# Editing an antibody Fv against a Nocardia carrier domain-containing protein

An acidic, loop-rich surface poses an awkward chemical problem: its carboxylates and exposed backbone are well solvated, so a binder has to replace the hydrogen bonds of any water it displaces. The site on this Nocardia carrier domain-containing protein was such a surface, with an arginine and some aromatic side chains among the acids. All structures and binding outcomes here were computed, not measured, and may be mistaken.

Target: MTQSTEIDADIRDAMVDIVAGVLELDAAEISWNGDFREDYDADSLQGIQILAALERRFGIIISPERLPEMVTLASTYALVLEALAEAGGGNGAR

Starting Fv: VH: EVQLVESGGGLVQPGGSLRLSCAASEFTISEKTMSWVRQAPGKGLEWVSVIKDGGEIYYADSVKGRFTISRDSSKNTLYLQMNSLRAEDTAVYYCARALGGVILGYWGQGTLVTVSS VL: DIQMTQPPSPLFASVGDRVTITCRASQSIRKSLAWYQQKPGKAPKLLIYKASKLESGVPSRFSGSGSETEFTLTISSLQPDDFATYYCQQYKKVSQTFGQGTKVEIK

Predicted structure:
């Protein structure tokens, strides 16, 4: 049986570091389901900064049109997984 | 309304083990950051462990390697497995749920653990 | 770890008094500080978070201030229900340390 719903700890930890750094928060202050705008007062520039940092860290491309989907760490993780699948493993045999 | 009910406390000898339970109602325990905080008789509050809503687990240095926090989504219950117990572990143990980050907005009534020969 | 220091001795006060309780951090925690109230035999109750934000349902006579390393909890006019022990807690680090507590007792 596959465990397709488990959160990848390495990806999670890297994302927490990036998002906390951009939002100027400590890791303890940020939650997986916390709303970047409503809970942490993120602005649109910080959203762009998070996207760019994720692209650099994971070697992926995320269309800026997907920024409105980057609401929480959880929703952003889904985008990172989609982009990772498209970049390396999800397009076929490697 | 949110309720947290701790159980499993009692008298145990040094070197012994005990498992504490915290049954949650009115919310899904796996979706929230959950903590254990203890208070020795006549003393202040001491953070023990946290399992964050993203699954990250942390322990106070005083319990690391001896205590294990976990949760069971099917029973909506938080656990604290306490091994190699010492006299200084004697305390009331509170289960708490965070409101955001690790701010402890909901608390159970506590369960007493006494470690004594 | 970040050490949190509160005066441990009783703070004696009368109903109607303005009461100020201090909390000092061993290093900057910016505003990542919470205040809890605890009465004998009961669990702690959250009063204030982010140094100055009042939790829902907490009377407005409670206020918090401070940042970095020095913080205060103020009760503008002490009521009979306010005789309790007050704890500060830092949550800047995952190791969420508490102060020793300050007990407010009737004068």
């Amino acid at each position: 049986m596959t465990q397709s719903t488990e959160i990848d700890a390495d990806i999670r930890d890297a994302m927490v570091d990036i998002v906390a750094g951009v939002l100027e928060l400590d890791a303890a202050e940020i939650s997986w389901n916390g709303d970047f705008r409503e809970d942490y007062d993120a602005d649109s520039l910080q959203g762009i900064q998070i996207l760019a940092a994720l692209e650099r860290r994971f070697g992926i491309i995320i269309s800026p049109e997907r920024l409105p989907e980057m609401v929480t760490l959880a929703s952003t993780y889904a985008l990172v997984l989609e982009a990772l699948a498209e970049a390396g493993g999800g397009n076929g045999a490697r | 309304e949110v309720q947290l009910v701790e159980s499993g406390g009692g008298l145990v000898q040094p070197g012994g083990s005990l498992r504490l339970s915290c049954a949650a109602s009115e919310f899904t325990i796996s979706e929230k950051t959950m903590s254990w905080v203890r208070q020795a008789p006549g003393k202040g509050l001491e953070w023990v462990s946290v399992i964050k809503d993203g699954g990250e687990i942390y322990y106070a240095d005083s319990v690391k390697g001896r205590f294990t926090i976990s949760r069971d989504s099917s029973k909506n219950t938080l656990y604290l497995q306490m091994n190699s117990l010492r006299a200084e572990d004697t305390a009331v143990y509170y289960c708490a749920r965070a409101l955001g980050g690790v701010i402890l907005g909901y608390w159970g009534q506590g369960t007493l653990v006494t470690v004594s020969s | 770890d970040i050490q949190m220091t509160q005066p441990p001795s009783p703070l004696f006060a009368s109903v109607g008094d303005r009461v100020t309780i201090t909390c000092r951090a061993s290093q900057s925690i910016r505003k990542s500080l919470a205040w809890y109230q605890q009465k004998p035999g009961k669990a702690p109750k959250l009063l204030i978070y982010k140094a100055s934000k009042l939790e829902s349902g907490v009377p407005s006579r409670f206020s918090g201030s401070g940042s970095e390393t020095e913080f205060t909890l103020t009760i503008s006019s002490l009521q009979p229900d306010d005789f309790a022990t007050y704890y500060c807690q830092q949550y800047k680090k995952v190791s969420q340390t508490f102060g020793q507590g300050t007990k407010v007792e009737i004068k």

Numbering is sequential along each chain. Initially, heavy-chain Asp53 lay against target Ser31 and Trp32, and heavy-chain Glu56 paired with target Arg12. Light-chain Lys50 and Lys92 formed salt bridges with target Glu29 and Asp26, respectively. Each round was compared with the reference, the best design up to that point.

## Round 1: heavy-chain Gly100→Lys

Computed binding went up with this CDR-H3 edit, and the variant became the reference. Glycine had made no steady contact, whereas lysine reached target Asp39 and formed a salt bridge, plausibly the source of the gain. Elsewhere, the heavy chain added hydrogen bonds to target Ala28 and Asn33, while light-chain Lys50 lost its bridge.

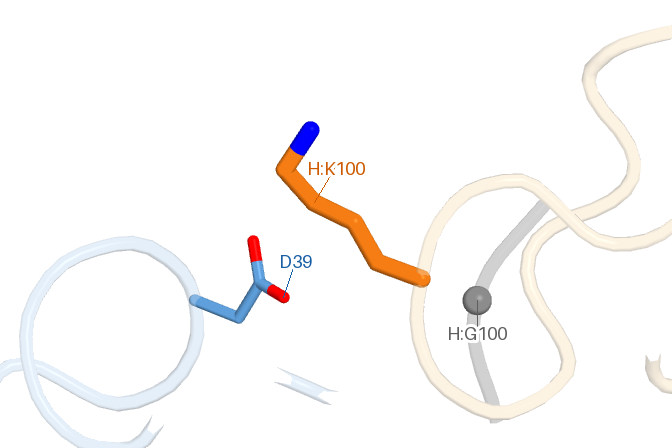
Heavy-chain Gly100→Lys beside target Asp39, with the old residue gray, the new one orange and the target blue. The close-ups each come from a single predicted structure, whose polar contacts are dashed; only those that persist from model to model count as bonds in the text.

## Round 2: heavy-chain Lys52→Arg and Glu56→Ser, light-chain Lys93→Asn

This combination ranked worse and was dropped. In the reference, heavy-chain Lys52 in CDR-H2 hydrogen-bonded to the backbone of target Ala27, Ala28 and Ile30, while heavy-chain Glu56 and light-chain Lys93 paired with target Arg12 and Asp26. Removing those two charges may have hurt, but the variant could not be placed reliably.

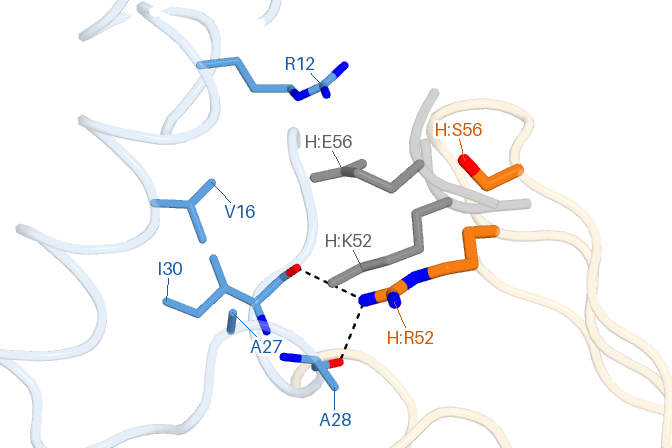
Heavy-chain Lys52→Arg and Glu56→Ser with target Arg12, Ala27, Ala28 and Ile30.

## Round 3: heavy-chain Lys52→Phe, light-chain Lys50→His and Tyr91→Ile

The variant scored far below the reference and was discarded. Its binding geometry was uncertain. The two light-chain residues had only grazed the target, so one suspect was heavy-chain Phe52, whose ring could not donate lysine's hydrogen bonds.

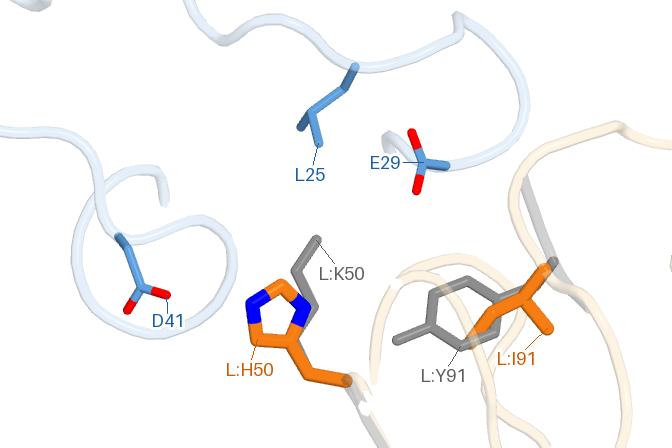
Light-chain Lys50→His and Tyr91→Ile, overlaid on the earlier pose, near target Leu25, Glu29 and Asp41.

## Round 4: heavy-chain Glu31→Met and Asp53→Arg, light-chain Val94→Ile

By the model, this design was far less likely to bind, so the reference stood. Heavy-chain Asp53 had hydrogen-bonded to target Trp32 and Asn33, the heavy-chain Glu31 backbone had also bonded to Asn33, and light-chain Val94 had rested on target Ala28. A long cation probably suited the aspartate's niche poorly, though no dependable pose showed this.

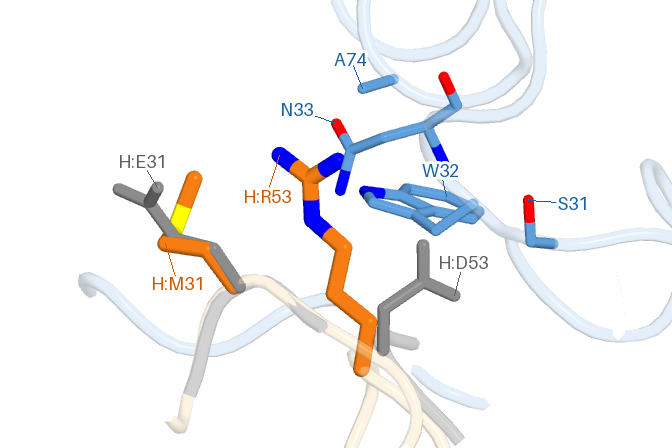
Heavy-chain Asp53→Arg and Glu31→Met, overlaid on the earlier pose, near target Ser31, Trp32 and Asn33.

## Round 5: heavy-chain Lys52→Arg and Gly54→Asp, light-chain Ile29→Val

These edits ranked far better together and were all carried forward. In CDR-H2, Gly54 had offered target Arg12 a backbone hydrogen bond; aspartate supplied a complementary charge, forming a salt bridge while leaning on target Trp32. Heavy-chain Arg52 kept the bonds to the target backbone at Ala28 and Ile30, and light-chain position 29 stayed out of contact. Light-chain Arg30 and Lys50 also gained bridges to target Asp26 and Glu29.

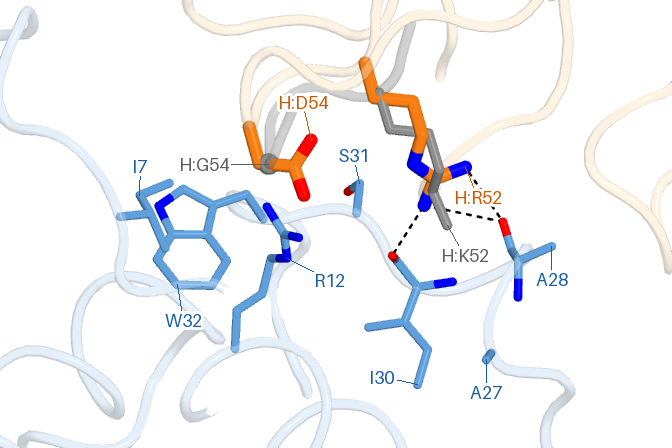
Heavy-chain Lys52→Arg and Gly54→Asp with target Arg12, Ala28, Ile30 and Trp32.

## Round 6: light-chain Lys53→Arg, Tyr91→Arg and Lys92→Arg

The three arginines were computed to be strongly unfavorable and were not kept. The lysines had paired with target Asp41 and Asp26, and the tyrosine had lain against target Glu29. Without a trustworthy pose the cause stayed unclear, but extra positive charge was evidently not enough, even on an acidic surface.

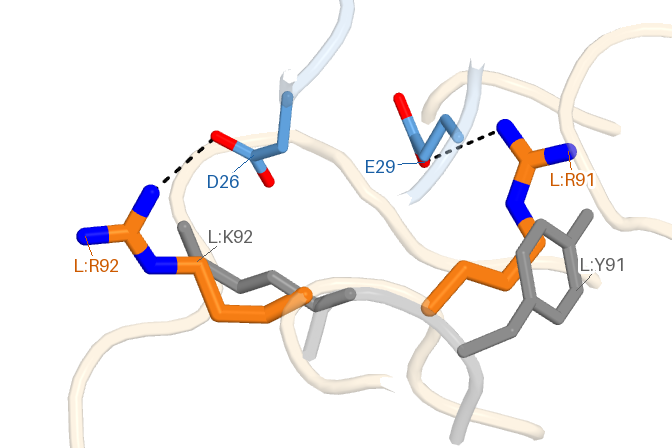
Light-chain Lys92→Arg and Tyr91→Arg with target Asp26 and Glu29.

## Round 7: light-chain Ser95→Thr

Threonine at this CDR-L3 position scored below the reference and was set aside. Neither residue touched the target steadily, and the contacts gained elsewhere did not explain the drop.

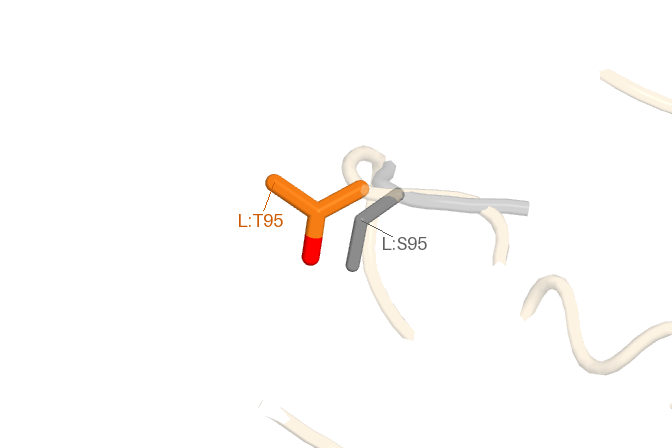
Light-chain Ser95→Thr, with no target residue close enough to draw.

## Round 8: heavy-chain Asp54→Gln

Computed binding went down sharply with glutamine, so aspartate stayed. The neutral amide still lay against target Trp32 but could not form the salt bridge to target Arg12. The bridges from heavy-chain Glu56 and light-chain Lys50 also disappeared. Packing alone seemed insufficient here.

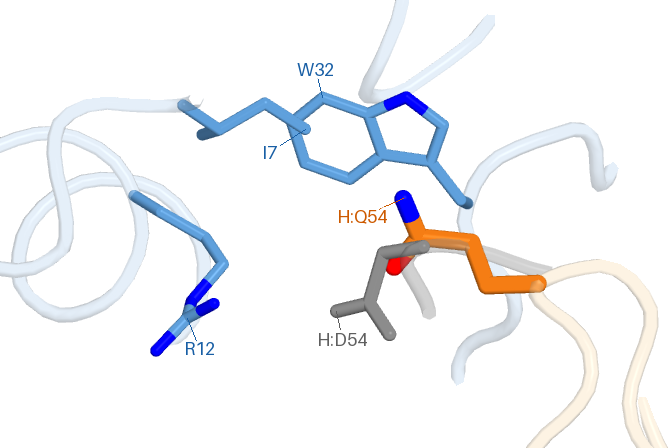
Heavy-chain Asp54→Gln with target Ile7, Arg12 and Trp32.

## Round 9: heavy-chain Asp54→Gly

Reverting to glycine ranked far worse and was rejected. It gave up the bridge to target Arg12 and only brushed Ile7 and Trp32, while the light chain lost contacts with target Glu29. This isolated aspartate as an important part of round 5 and, alongside round 8, pointed to its charge.

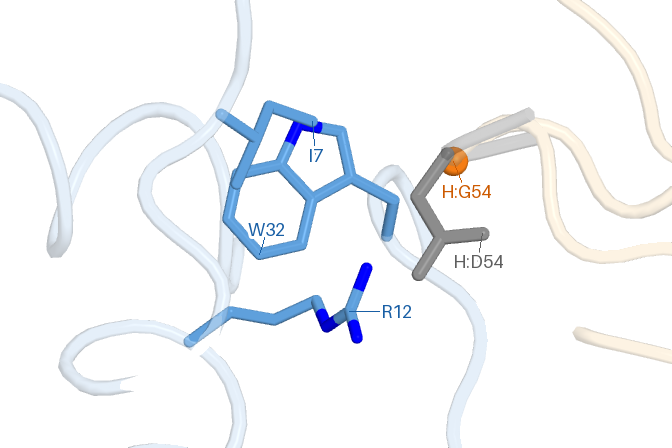
Heavy-chain Asp54→Gly with target Ile7, Arg12 and Trp32.

## Round 10: heavy-chain Thr33→Asp and Glu56→Gln, light-chain Ser95→Thr

This set scored above the reference and replaced it. Heavy-chain Gln56 stayed against target Arg12 without a salt bridge, suggesting that heavy-chain Asp54 supplied enough charge there. Heavy-chain position 33 still only skimmed target Ser31, and light-chain Thr95, unfavorable alone earlier, made no steady contact. In CDR-H3, Lys100 and Val102 gained hydrogen bonds to the backbone of target Asp39 and Ala28. No single edit could be credited.

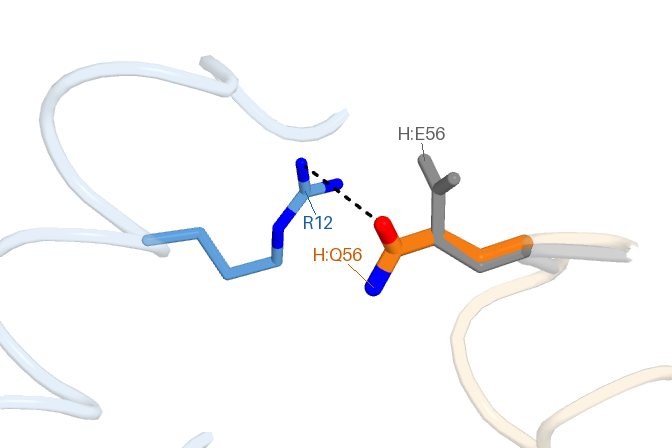
Heavy-chain Glu56→Gln beside target Arg12.

## Round 11: heavy-chain Lys100→Tyr, light-chain Lys93→Glu

The model found this variant more likely to bind, making it the reference. By then, heavy-chain Lys100 touched target Asp39 and bonded to its backbone, but had no salt bridge. Tyrosine lay against both Asp39 and neighboring Tyr40, and the ring's broader surface may have helped. Light-chain position 93 remained marginal, near target Ala28, though its effect was not tested separately.

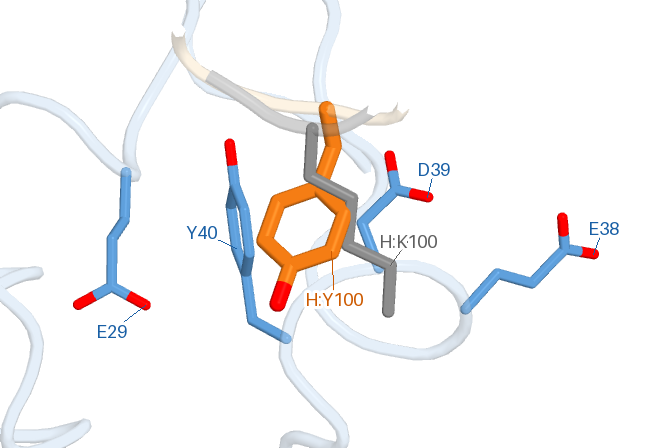
Heavy-chain Lys100→Tyr with target Asp39 and Tyr40.

## Round 12: heavy-chain Asp53→Phe and Val102→Asn, light-chain Val94→Gly

These edits ranked far worse and were abandoned. Both valines had covered target Ala28, and phenylalanine could not reproduce aspartate's side-chain hydrogen bonds. Losing either the nonpolar cover or those bonds could have mattered, but no reliable complex emerged.

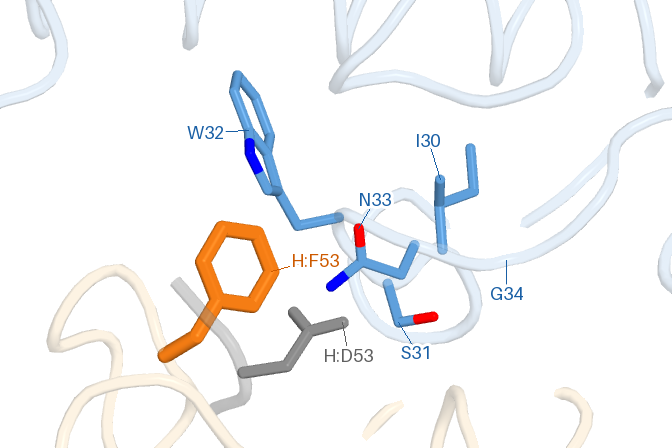
Heavy-chain Asp53→Phe with target Ser31, Trp32 and Asn33.

## Round 13: light-chain Arg30→Ser

Serine in this CDR-L1 position was computed to be unfavorable, so arginine remained. Arginine had bonded to the backbone of target Glu24 and paired with Asp26, which the short, neutral serine hardly reached. A new bridge from light-chain Lys92 to target Asp26 apparently did not compensate.

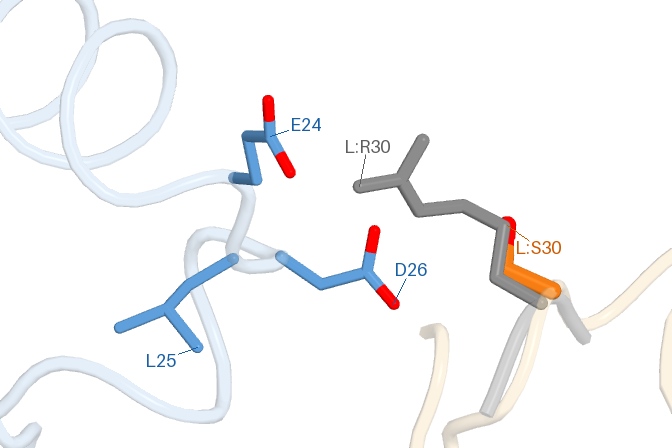
Light-chain Arg30→Ser with target Glu24, Leu25 and Asp26.

## Round 14: heavy-chain Ser30→Arg, light-chain Arg30→Phe

The pair scored far below the reference and was dropped. Heavy-chain Ser30 had just brushed target Asn33, and neither new residue found a steady partner. The light-chain arginine's polar contacts vanished again, as did the hydrogen bond from light-chain Ser32 to target Glu29, probably contributing to the fall.

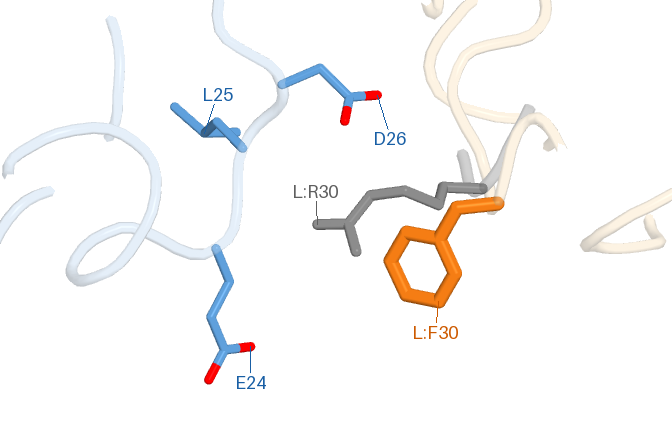
Light-chain Arg30→Phe with target Glu24, Leu25 and Asp26.

## Round 15: heavy-chain Asp53→Tyr and Gly101→Gln

Computed binding fell steeply, leaving the reference unchanged. Tyrosine replaced the aspartate bonded to target Trp32 and Asn33, while glutamine added bulk where glycine had skirted target Ala28 through Ser31. Lost bonds and crowding were both plausible, but the pose was too uncertain to tell.

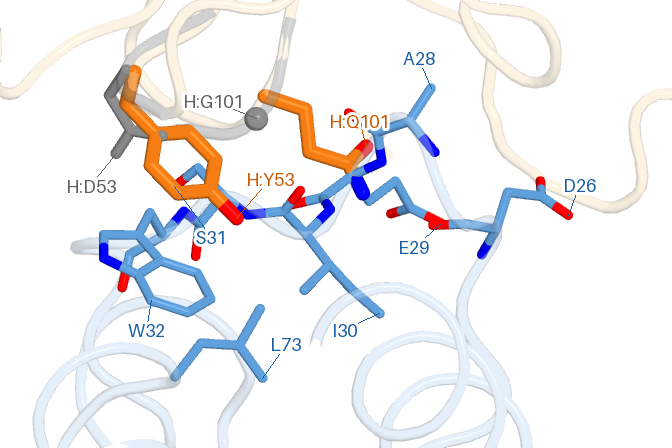
Heavy-chain Asp53→Tyr and Gly101→Gln, overlaid on the earlier pose, near target Ala28 through Trp32.

## The final design and what the target wants

The round 11 design was the best overall and ranked far better than the start, with a confidently predicted interface. It carried heavy-chain Thr33→Asp, Lys52→Arg, Gly54→Asp, Glu56→Gln and Gly100→Tyr, plus light-chain Ile29→Val, Lys93→Glu and Ser95→Thr.

Final Fv: VH: EVQLVESGGGLVQPGGSLRLSCAASEFTISEKDMSWVRQAPGKGLEWVSVIRDDGQIYYADSVKGRFTISRDSSKNTLYLQMNSLRAEDTAVYYCARALYGVILGYWGQGTLVTVSS VL: DIQMTQPPSPLFASVGDRVTITCRASQSVRKSLAWYQQKPGKAPKLLIYKASKLESGVPSRFSGSGSETEFTLTISSLQPDDFATYYCQQYKEVTQTFGQGTKVEIK

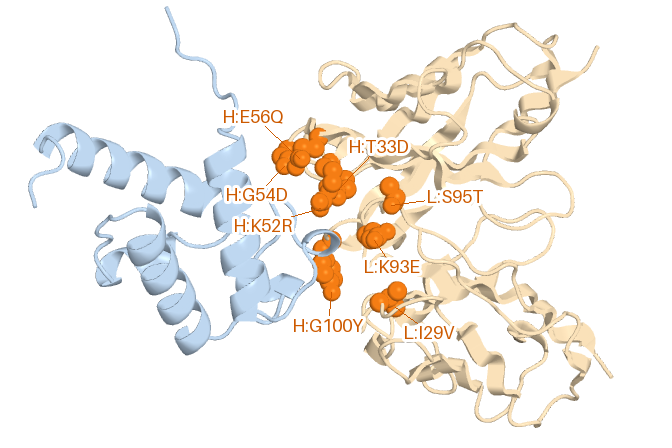
The final complex, with the target pale blue, the binder pale orange and side chains that differ from the start as orange spheres.

The predictions most clearly favored well-placed charges: heavy-chain Asp54 against target Arg12, and light-chain Arg30 against target Asp26. In the heavy chain, the preferred interface also used a basic hydrogen-bond donor at 52 and a compact aspartate at 53 to engage target backbone, and an aromatic ring at 100 against target Asp39 and Tyr40. Valines at heavy-chain 102 and light-chain 94 covered target Ala28, while light-chain Lys50 and Lys53 met target Glu29 and Asp41.

The predictions argued against neutralizing heavy-chain 54 or light-chain 30. Bulky residues at heavy-chain 53 and wholesale addition of light-chain arginines also looked worth avoiding, although those were tested only in combinations.